# Changing a minibinder against a DUF2155 domain protein

The target is a DUF2155 domain-containing protein from Acetobacteraceae.

Target sequence: MLRALLSLICAICIGGITHADAKPESLEELTYNLNTRFNDELDGKAFLNGRLIVRVERVSACVSAVWTRSGDVGSPLRRDLLEWNKMFNGDPSTDDQSYYLTFVYADHRSDDVVTMPLTAHPERFEDTAGVYLPSCQPQPQPQPQQHHHR

Starting binder: MRDDEQYERMLEFFFFLHELFQDEEFEREVEDFFDALARSRSNREAREALRRLRDNSSLLRRLAASDSQRDKMLYSAAKRFFERRKAAYAAAA

Co-folded model of the target and the binder:
């Protein structure tokens, strides 16, 4: 009852997210759908390490191809693979012009920084990132349980 | 942000948490929250309903206590989400 009601309310109230035939059957499928939304929120709306993001494409549920251009006239496009599943943390910050999300990696790799102007509605991107990025992290393994039959 | 947008955002976020954890107690707490929100007569009552969900959720307490990086990221995201939703119901002052 509750689960069916919440699903129905979500389908009715959320025009951009549907539960018809697309209900995820696994965490991987949920993450795959979130990747689409996450990529769309970046596409044409943000900067990666100071370079304008002109297109974002799915490579896998937790890997995106990000195409960027510098601000210089005639600059060529550059393609980078961003492996969201290899990030240790995403640290948000804001100034009076922009929202910043800093991606910190578990290895010694340099941080990546996404910058989004306040006019591009960073609140929506932050909400999506808040569930998508954790969905790309390894899940904790269930601990074995010992049963006492007394 | 408009009231219907607030409603949509909360449905989306709580739906994702439910899908990640399949926690029946959390599902009931969210239903109770939306019932309380529907009955509220003021932004103060809406903020109080939101605060009760945030403070009383066993799922959020479990996330706060977890050692896993995924759960730490989810807890941090949930805290910021609740603060943004609370601000949407703030009084004009």
């Amino acid at each position: 009852m509750l689960r069916a009601l919440l699903s129905l309310i979500c389908a009715i109230c959320i025009g951009g997210i549907t539960h018809a035939d697309a209900k995820p059957e696994s965490l991987e499928e949920l993450t795959y759908n979130l990747n689409t939304r996450f990529n769309d929120e970046l596409d044409g709306k943000a900067f990666l390490n100071g370079r304008l993001i002109v297109r974002v494409e799915r490579v896998s549920a937790c890997v995106s191809a990000v195409w960027t251009r510098s601000g210089d006239v005639g600059s060529p496009l550059r393609r980078d693979l961003l492996e969201w599943n290899k990030m240790f943390n995403g640290d948000p910050s804001t100034d009076d012009q922009s929202y910043y999300l800093t991606f910190v990696y578990a290895d010694h790799r340099s941080d990546d920084v996404v910058t989004m102007p306040l006019t591009a509605h960073p609140e929506r991107f932050e909400d999506t990132a808040g569930v998508y990025l954790p969905s790309c992290q390894p899940q904790p393994q269930p601990q074995p349980q010992q049963h006492h039959h007394r | 942000m408009r009231d219907d947008e607030q409603y949509e955002r909360m449905l989306e976020f709580f739906f994702f948490l439910h899908e990640l954890f399949q926690d029946e107690e959390f599902e009931r707490e969210v239903e109770d929250f939306f019932d309380a929100l529907a009955r509220s007569r003021s932004n103060r009552e809406a903020r109080e309903a939101l605060r009760r969900l945030r403070d009383n959720s066993s799922l959020l307490r479990r996330l706060a206590a977890s050692d896993s990086q995924r759960d730490k990221m989810l807890y941090s995201a949930a805290k910021r989400f609740f603060e943004r939703r609370k601000a949407a119901y703030a009084a004009a002052a």

All structures and outcomes here are computer predictions, not laboratory measurements.

## Arg70Leu

Arg70Leu ranks far worse than the starting design, our first reference. In the binder's fifth helix, Arg70 lies against target Pro134 and Gln137; with leucine, no reliable complex is predicted. Arginine's reach and polar tip may suit this partly polar patch.

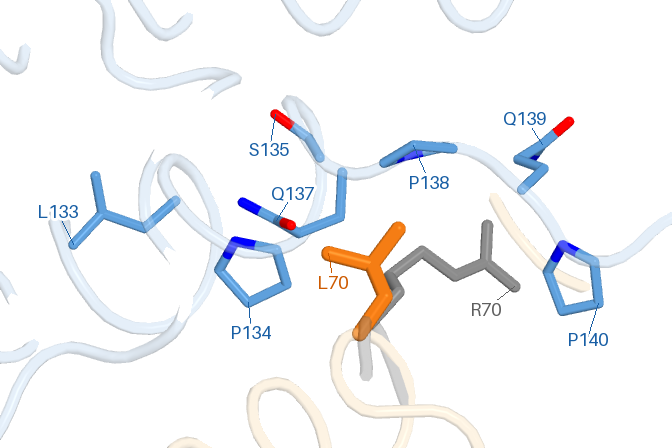
Arg70Leu near target Pro134 and Gln137, overlaid on the reference pose, with the old side chain gray, the new one orange and target residues blue. Dashes in these pictures mark polar contacts in a single prediction; some don't hold up in repeat predictions, and the text doesn't count them.

## Leu11Ile/Arg28Lys/Arg80Ile

Predicted binding is much weaker with Leu11Ile/Arg28Lys/Arg80Ile, and the binder's placement becomes uncertain. In the reference, Leu11 touches target Ile9, while Arg28 has no steady partner. Arg80 rests on target Pro92 and forms a salt bridge with Glu126. Isoleucine cannot make that bridge, a plausible but unisolated cause.

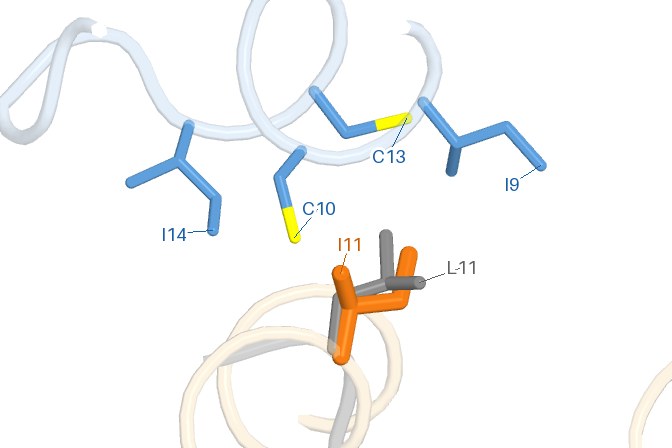
Leu11Ile near target Ile9 and Cys10, overlaid on the reference pose.

## Arg85Phe

With Arg85Phe, the modelled interface deteriorates sharply. Arg85, in the fifth helix, pairs with target Asp127, whereas phenylalanine finds no lasting contact. The binder shifts, and its Arg9 also loses a bridge to Asp127, suggesting that positive charge here helps hold the pose.

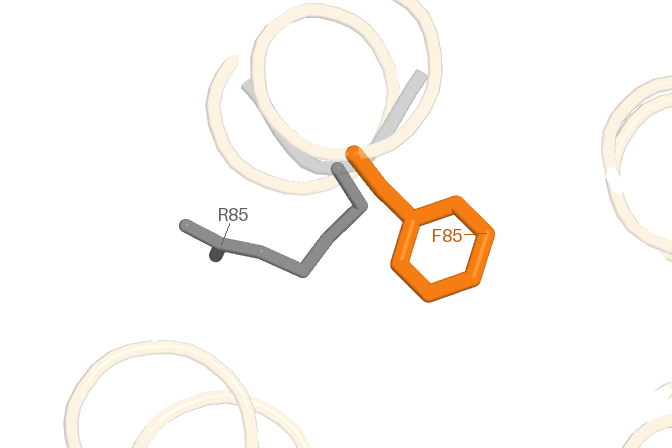
Arg85Phe in the new pose, with no target residue near enough to draw.

## Glu31Arg/Leu74Ala/Phe81Arg

Glu31Arg/Leu74Ala/Phe81Arg is expected to hurt greatly. The original side chains touch target Leu2, Pro134 and Asp127, respectively. Arginine at 81 might seem a natural partner for that aspartate, but the mutant has no dependable pose, and the blame cannot be divided.

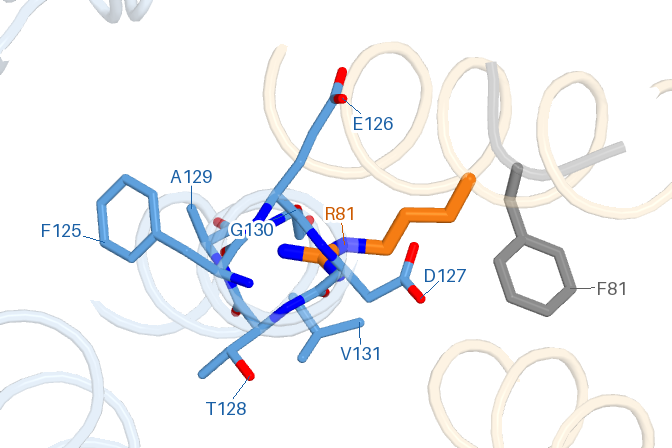
Phe81Arg near target Asp127 and Gly130, overlaid on the reference pose.

## Ala88Lys

Ala88Lys ranks better and becomes the reference. Alanine, late in the fifth helix, makes no steady contact, but lysine reaches target Glu123 and forms a salt bridge, the likely source of the gain. Meanwhile, binder Met73 picks up target Phe88, and binder Gln69 loses its hydrogen bond to that residue's backbone.

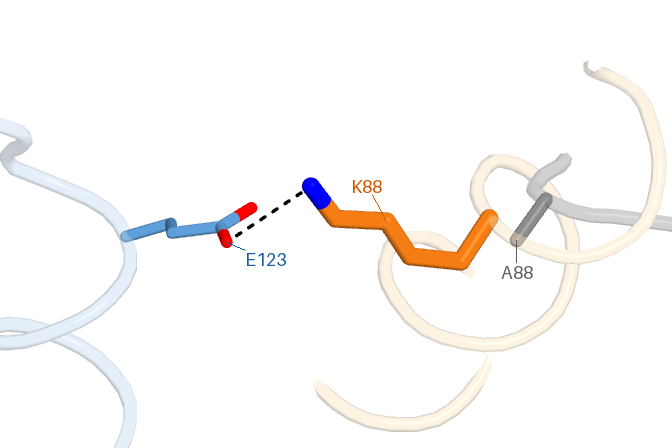
Ala88Lys beside target Glu123.

## Ser76Asn

Ser76Asn ranks about the same, so the reference keeps serine. In the fifth helix, Ser76 donates a hydrogen bond to target Asp91, which asparagine only grazes. The bond may be dispensable, or offset by a new bridge from binder Arg9 to target Glu41.

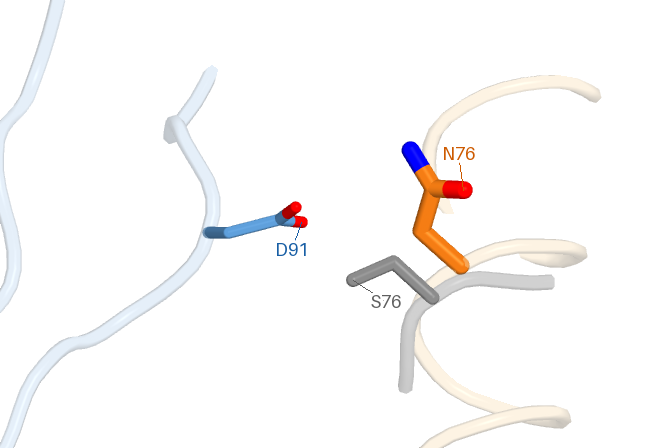
Ser76Asn beside target Asp91.

## Glu5Trp/Phe16Asp/Arg70Ser

The Glu5Trp/Phe16Asp/Arg70Ser mutant is expected to be a much weaker binder and cannot be placed reliably. In the reference's first helix, Glu5 pairs with target Arg124, and Phe16 nestles against Leu27, Leu30, Val131 and Ser135. The changes remove a charge partner, put an acid at a greasy patch and shorten the side chain facing target Pro134. Any could contribute.

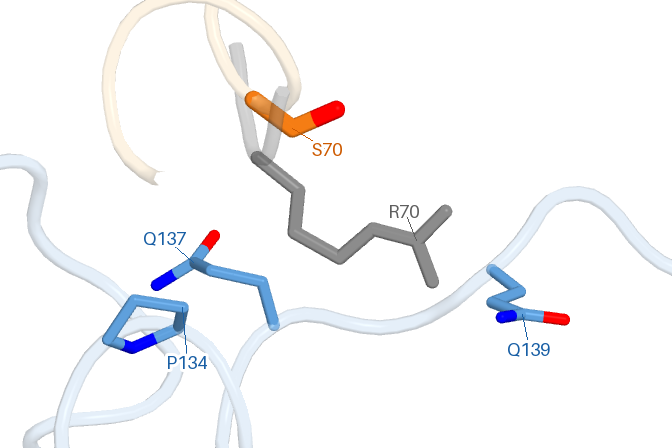
Arg70Ser near target Pro134, Gln137 and Gln139, overlaid on the reference pose.

## Asp35Glu/Ala77Met/Arg84Gln

Asp35Glu/Ala77Met/Arg84Gln ranks far worse, and the pose moves. Neither acid at 35 engages the target steadily. Met77 keeps alanine's contact with target Gly130 and adds Asp127, but its bulk may push the helices apart. Gln84 only brushes Asp127, giving up arginine's bridges to target Glu126 and Asp127, another likely cost.

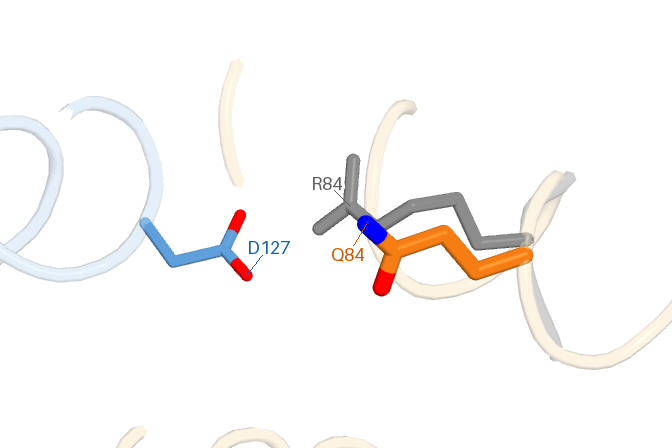
Arg84Gln beside target Asp127, in the new pose.

## Glu5Lys/Glu19Tyr/Asp35Ile

The modelled interface deteriorates badly with Glu5Lys/Glu19Tyr/Asp35Ile. Lys5 replaces a salt bridge to target Arg124 with a meeting of like charges, a probable penalty. Tyr19 touches target Leu27 as glutamate did, and Ile35 gains target Leu2 in a shifted pose. Extra hydrophobic contact does not ensure a better design.

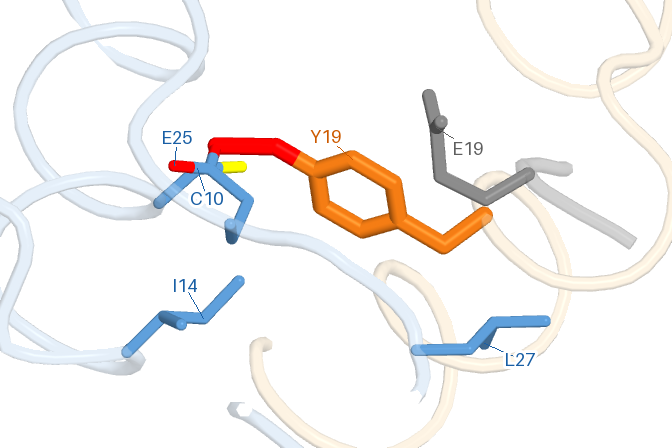
Glu19Tyr near target Glu25 and Leu27.

## Phe16Leu/Gln69Ile/Leu74Ala

Predicted binding is stronger with Phe16Leu/Gln69Ile/Leu74Ala, which joins Lys88 in the new reference. Leu16 keeps target Val131 and gains Leu34, leaving Leu27, Leu30 and Ser135. Ile69 retains target Phe88 and adds Gln137, while Ala74 still touches Pro134.

As the binder resettles, its Leu20 reaches target Ser135, and its Met73 trades target Phe88 for Met87 and Asn89. Smaller side chains at 16 and 74 may permit a closer fit, though no change is tested alone. Leu74Ala also appeared in a much poorer mutant, so a group's outcome need not describe each member.

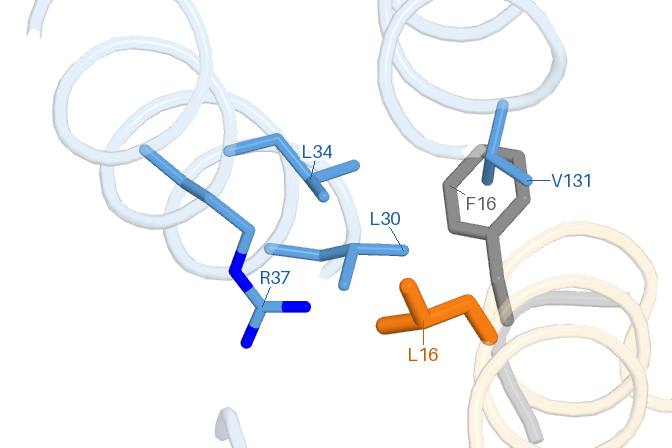
Phe16Leu near target Leu34 and Val131, in the new pose.

## Ala74His

Ala74His is expected to hurt substantially. Histidine still contacts target Pro134, but the binder moves and its Leu20 leaves target Ser135. Leucine was accommodated here earlier, so the trouble may be histidine's rigid, polar ring more than size alone.

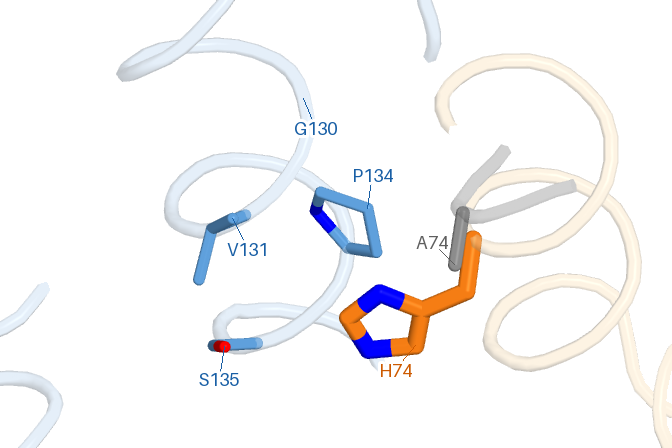
Ala74His near target Val131 and Pro134.

## Phe15Met

Phe15Met leaves predicted binding essentially unchanged and is not kept. This first-helix position exchanges target Ile9 for Cys10, while binder Glu31 loses target Met1. A flexible hydrophobic side chain apparently serves as well as the ring.

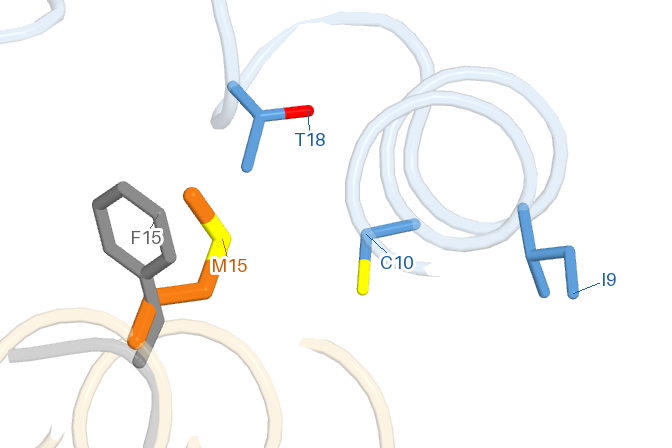
Phe15Met near target Ile9 and Cys10.

## Tyr7Phe/Arg70Leu/Arg84Val

Tyr7Phe/Arg70Leu/Arg84Val ranks far worse and yields no trustworthy complex. Tyr7 has no regular partner, but Arg70 lies along target Pro134 and Gln139, and Arg84 bridges Glu126 and Asp127. Arg70Leu was damaging alone in the starting design and could suffice here; valine also removes a useful-looking charge.

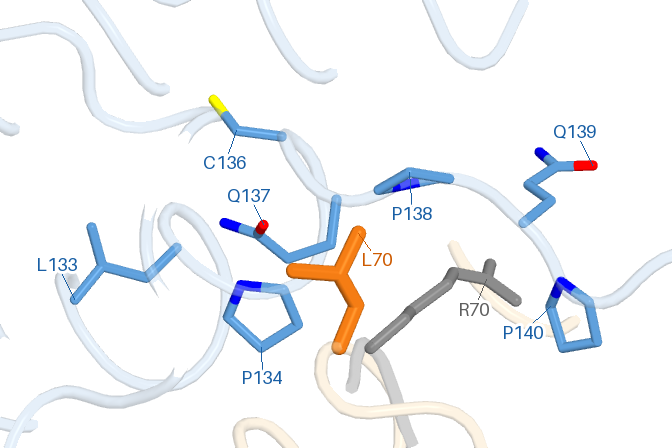
Arg70Leu near target Pro134 and Gln139, overlaid on the reference pose.

## Phe13Glu/Ile69Thr/Arg84Asn

A much weaker binder is expected from Phe13Glu/Ile69Thr/Arg84Asn, whose position on the target is unresolved. Phe13 covers target Asp127 and Val131, where glutamate could be repelled by the acid. Thr69 offers less hydrophobic surface to target Phe88, and Asn84 cannot form arginine's salt bridges. Their separate effects are unknown.

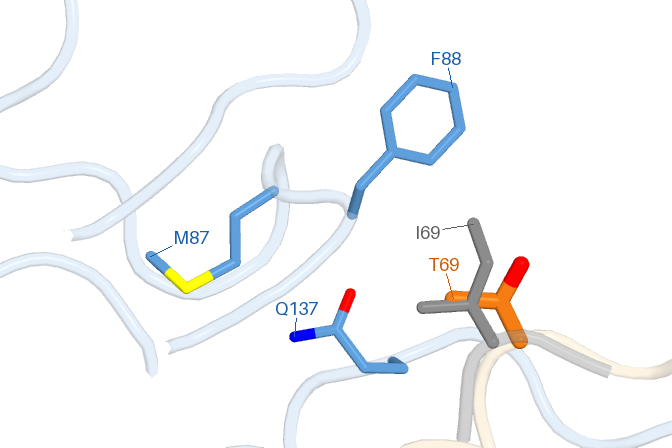
Ile69Thr near target Met87, Phe88 and Gln137, overlaid on the reference pose.

## Phe81Leu

With Phe81Leu, predicted binding is far weaker. The fifth-helix ring rests against target Asp127, which leucine scarcely reaches. The pose shifts, and binder Phe15 loses target Ile9. Phenylalanine's broad face probably supplies a fit that hydrophobicity alone cannot.

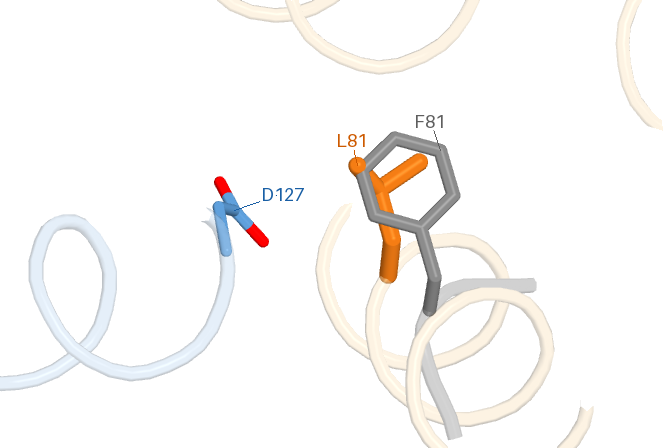
Phe81Leu beside target Asp127.

## Glu31Val/Arg70Gln/Arg80Asp

The modelled interface deteriorates markedly with Glu31Val/Arg70Gln/Arg80Asp. In an altered pose, second-helix position 31 swaps target Met1 for Leu5, and Gln70 keeps target Gln139 but loses Pro134. Asp80 abandons target Pro92 and Glu126. Reversing the charge facing an acidic surface probably hurts, though the other changes may too.

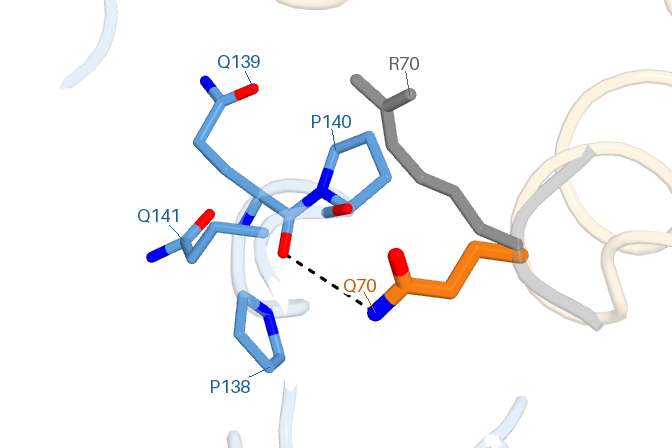
Arg70Gln near target Gln139 and Pro140, in the new pose.

## What the target favors

The best design carries Phe16Leu/Gln69Ile/Leu74Ala/Ala88Lys and ranks far better than the start, with a confidently predicted interface.

Final binder: MRDDEQYERMLEFFFLLHELFQDEEFEREVEDFFDALARSRSNREAREALRRLRDNSSLLRRLAASDSIRDKMAYSAAKRFFERRKAKYAAAA

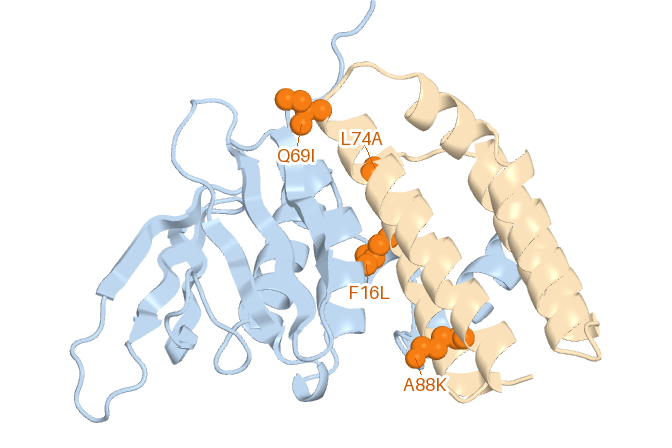
The final complex, with the target pale blue, the binder pale orange and the changed side chains as orange spheres.

The predictions favor positive charge along the binder's fifth helix, facing target Glu123, Glu126 and Asp127. Arg80 and Arg84 form salt bridges there, joined by Arg9 from the first helix. Single changes support Arg85 and Lys88, although neither is among the final model's steady contacts. The evidence for Arg80 and Arg84 comes from combined changes.

Packing matters alongside charge. The models favor a ring at binder position 81, arginine at 70 against target Pro134, and compact alanines at 74 and 77 against Pro134 and Gly130. Binder Ile69 and Met73 cover the area around target Phe88 and Gln137, while Phe13, Leu16 and Leu20 gather around target Val131. Position 15 accepts phenylalanine or methionine, and 76 serine or asparagine.

The predictions argue most directly against leucine at 70 or 81, histidine at 74 and phenylalanine at 85. Less certainly, they discourage acids at 13, 16 or 80, removing the charge at 84, and placing lysine at 5 beside target Arg124.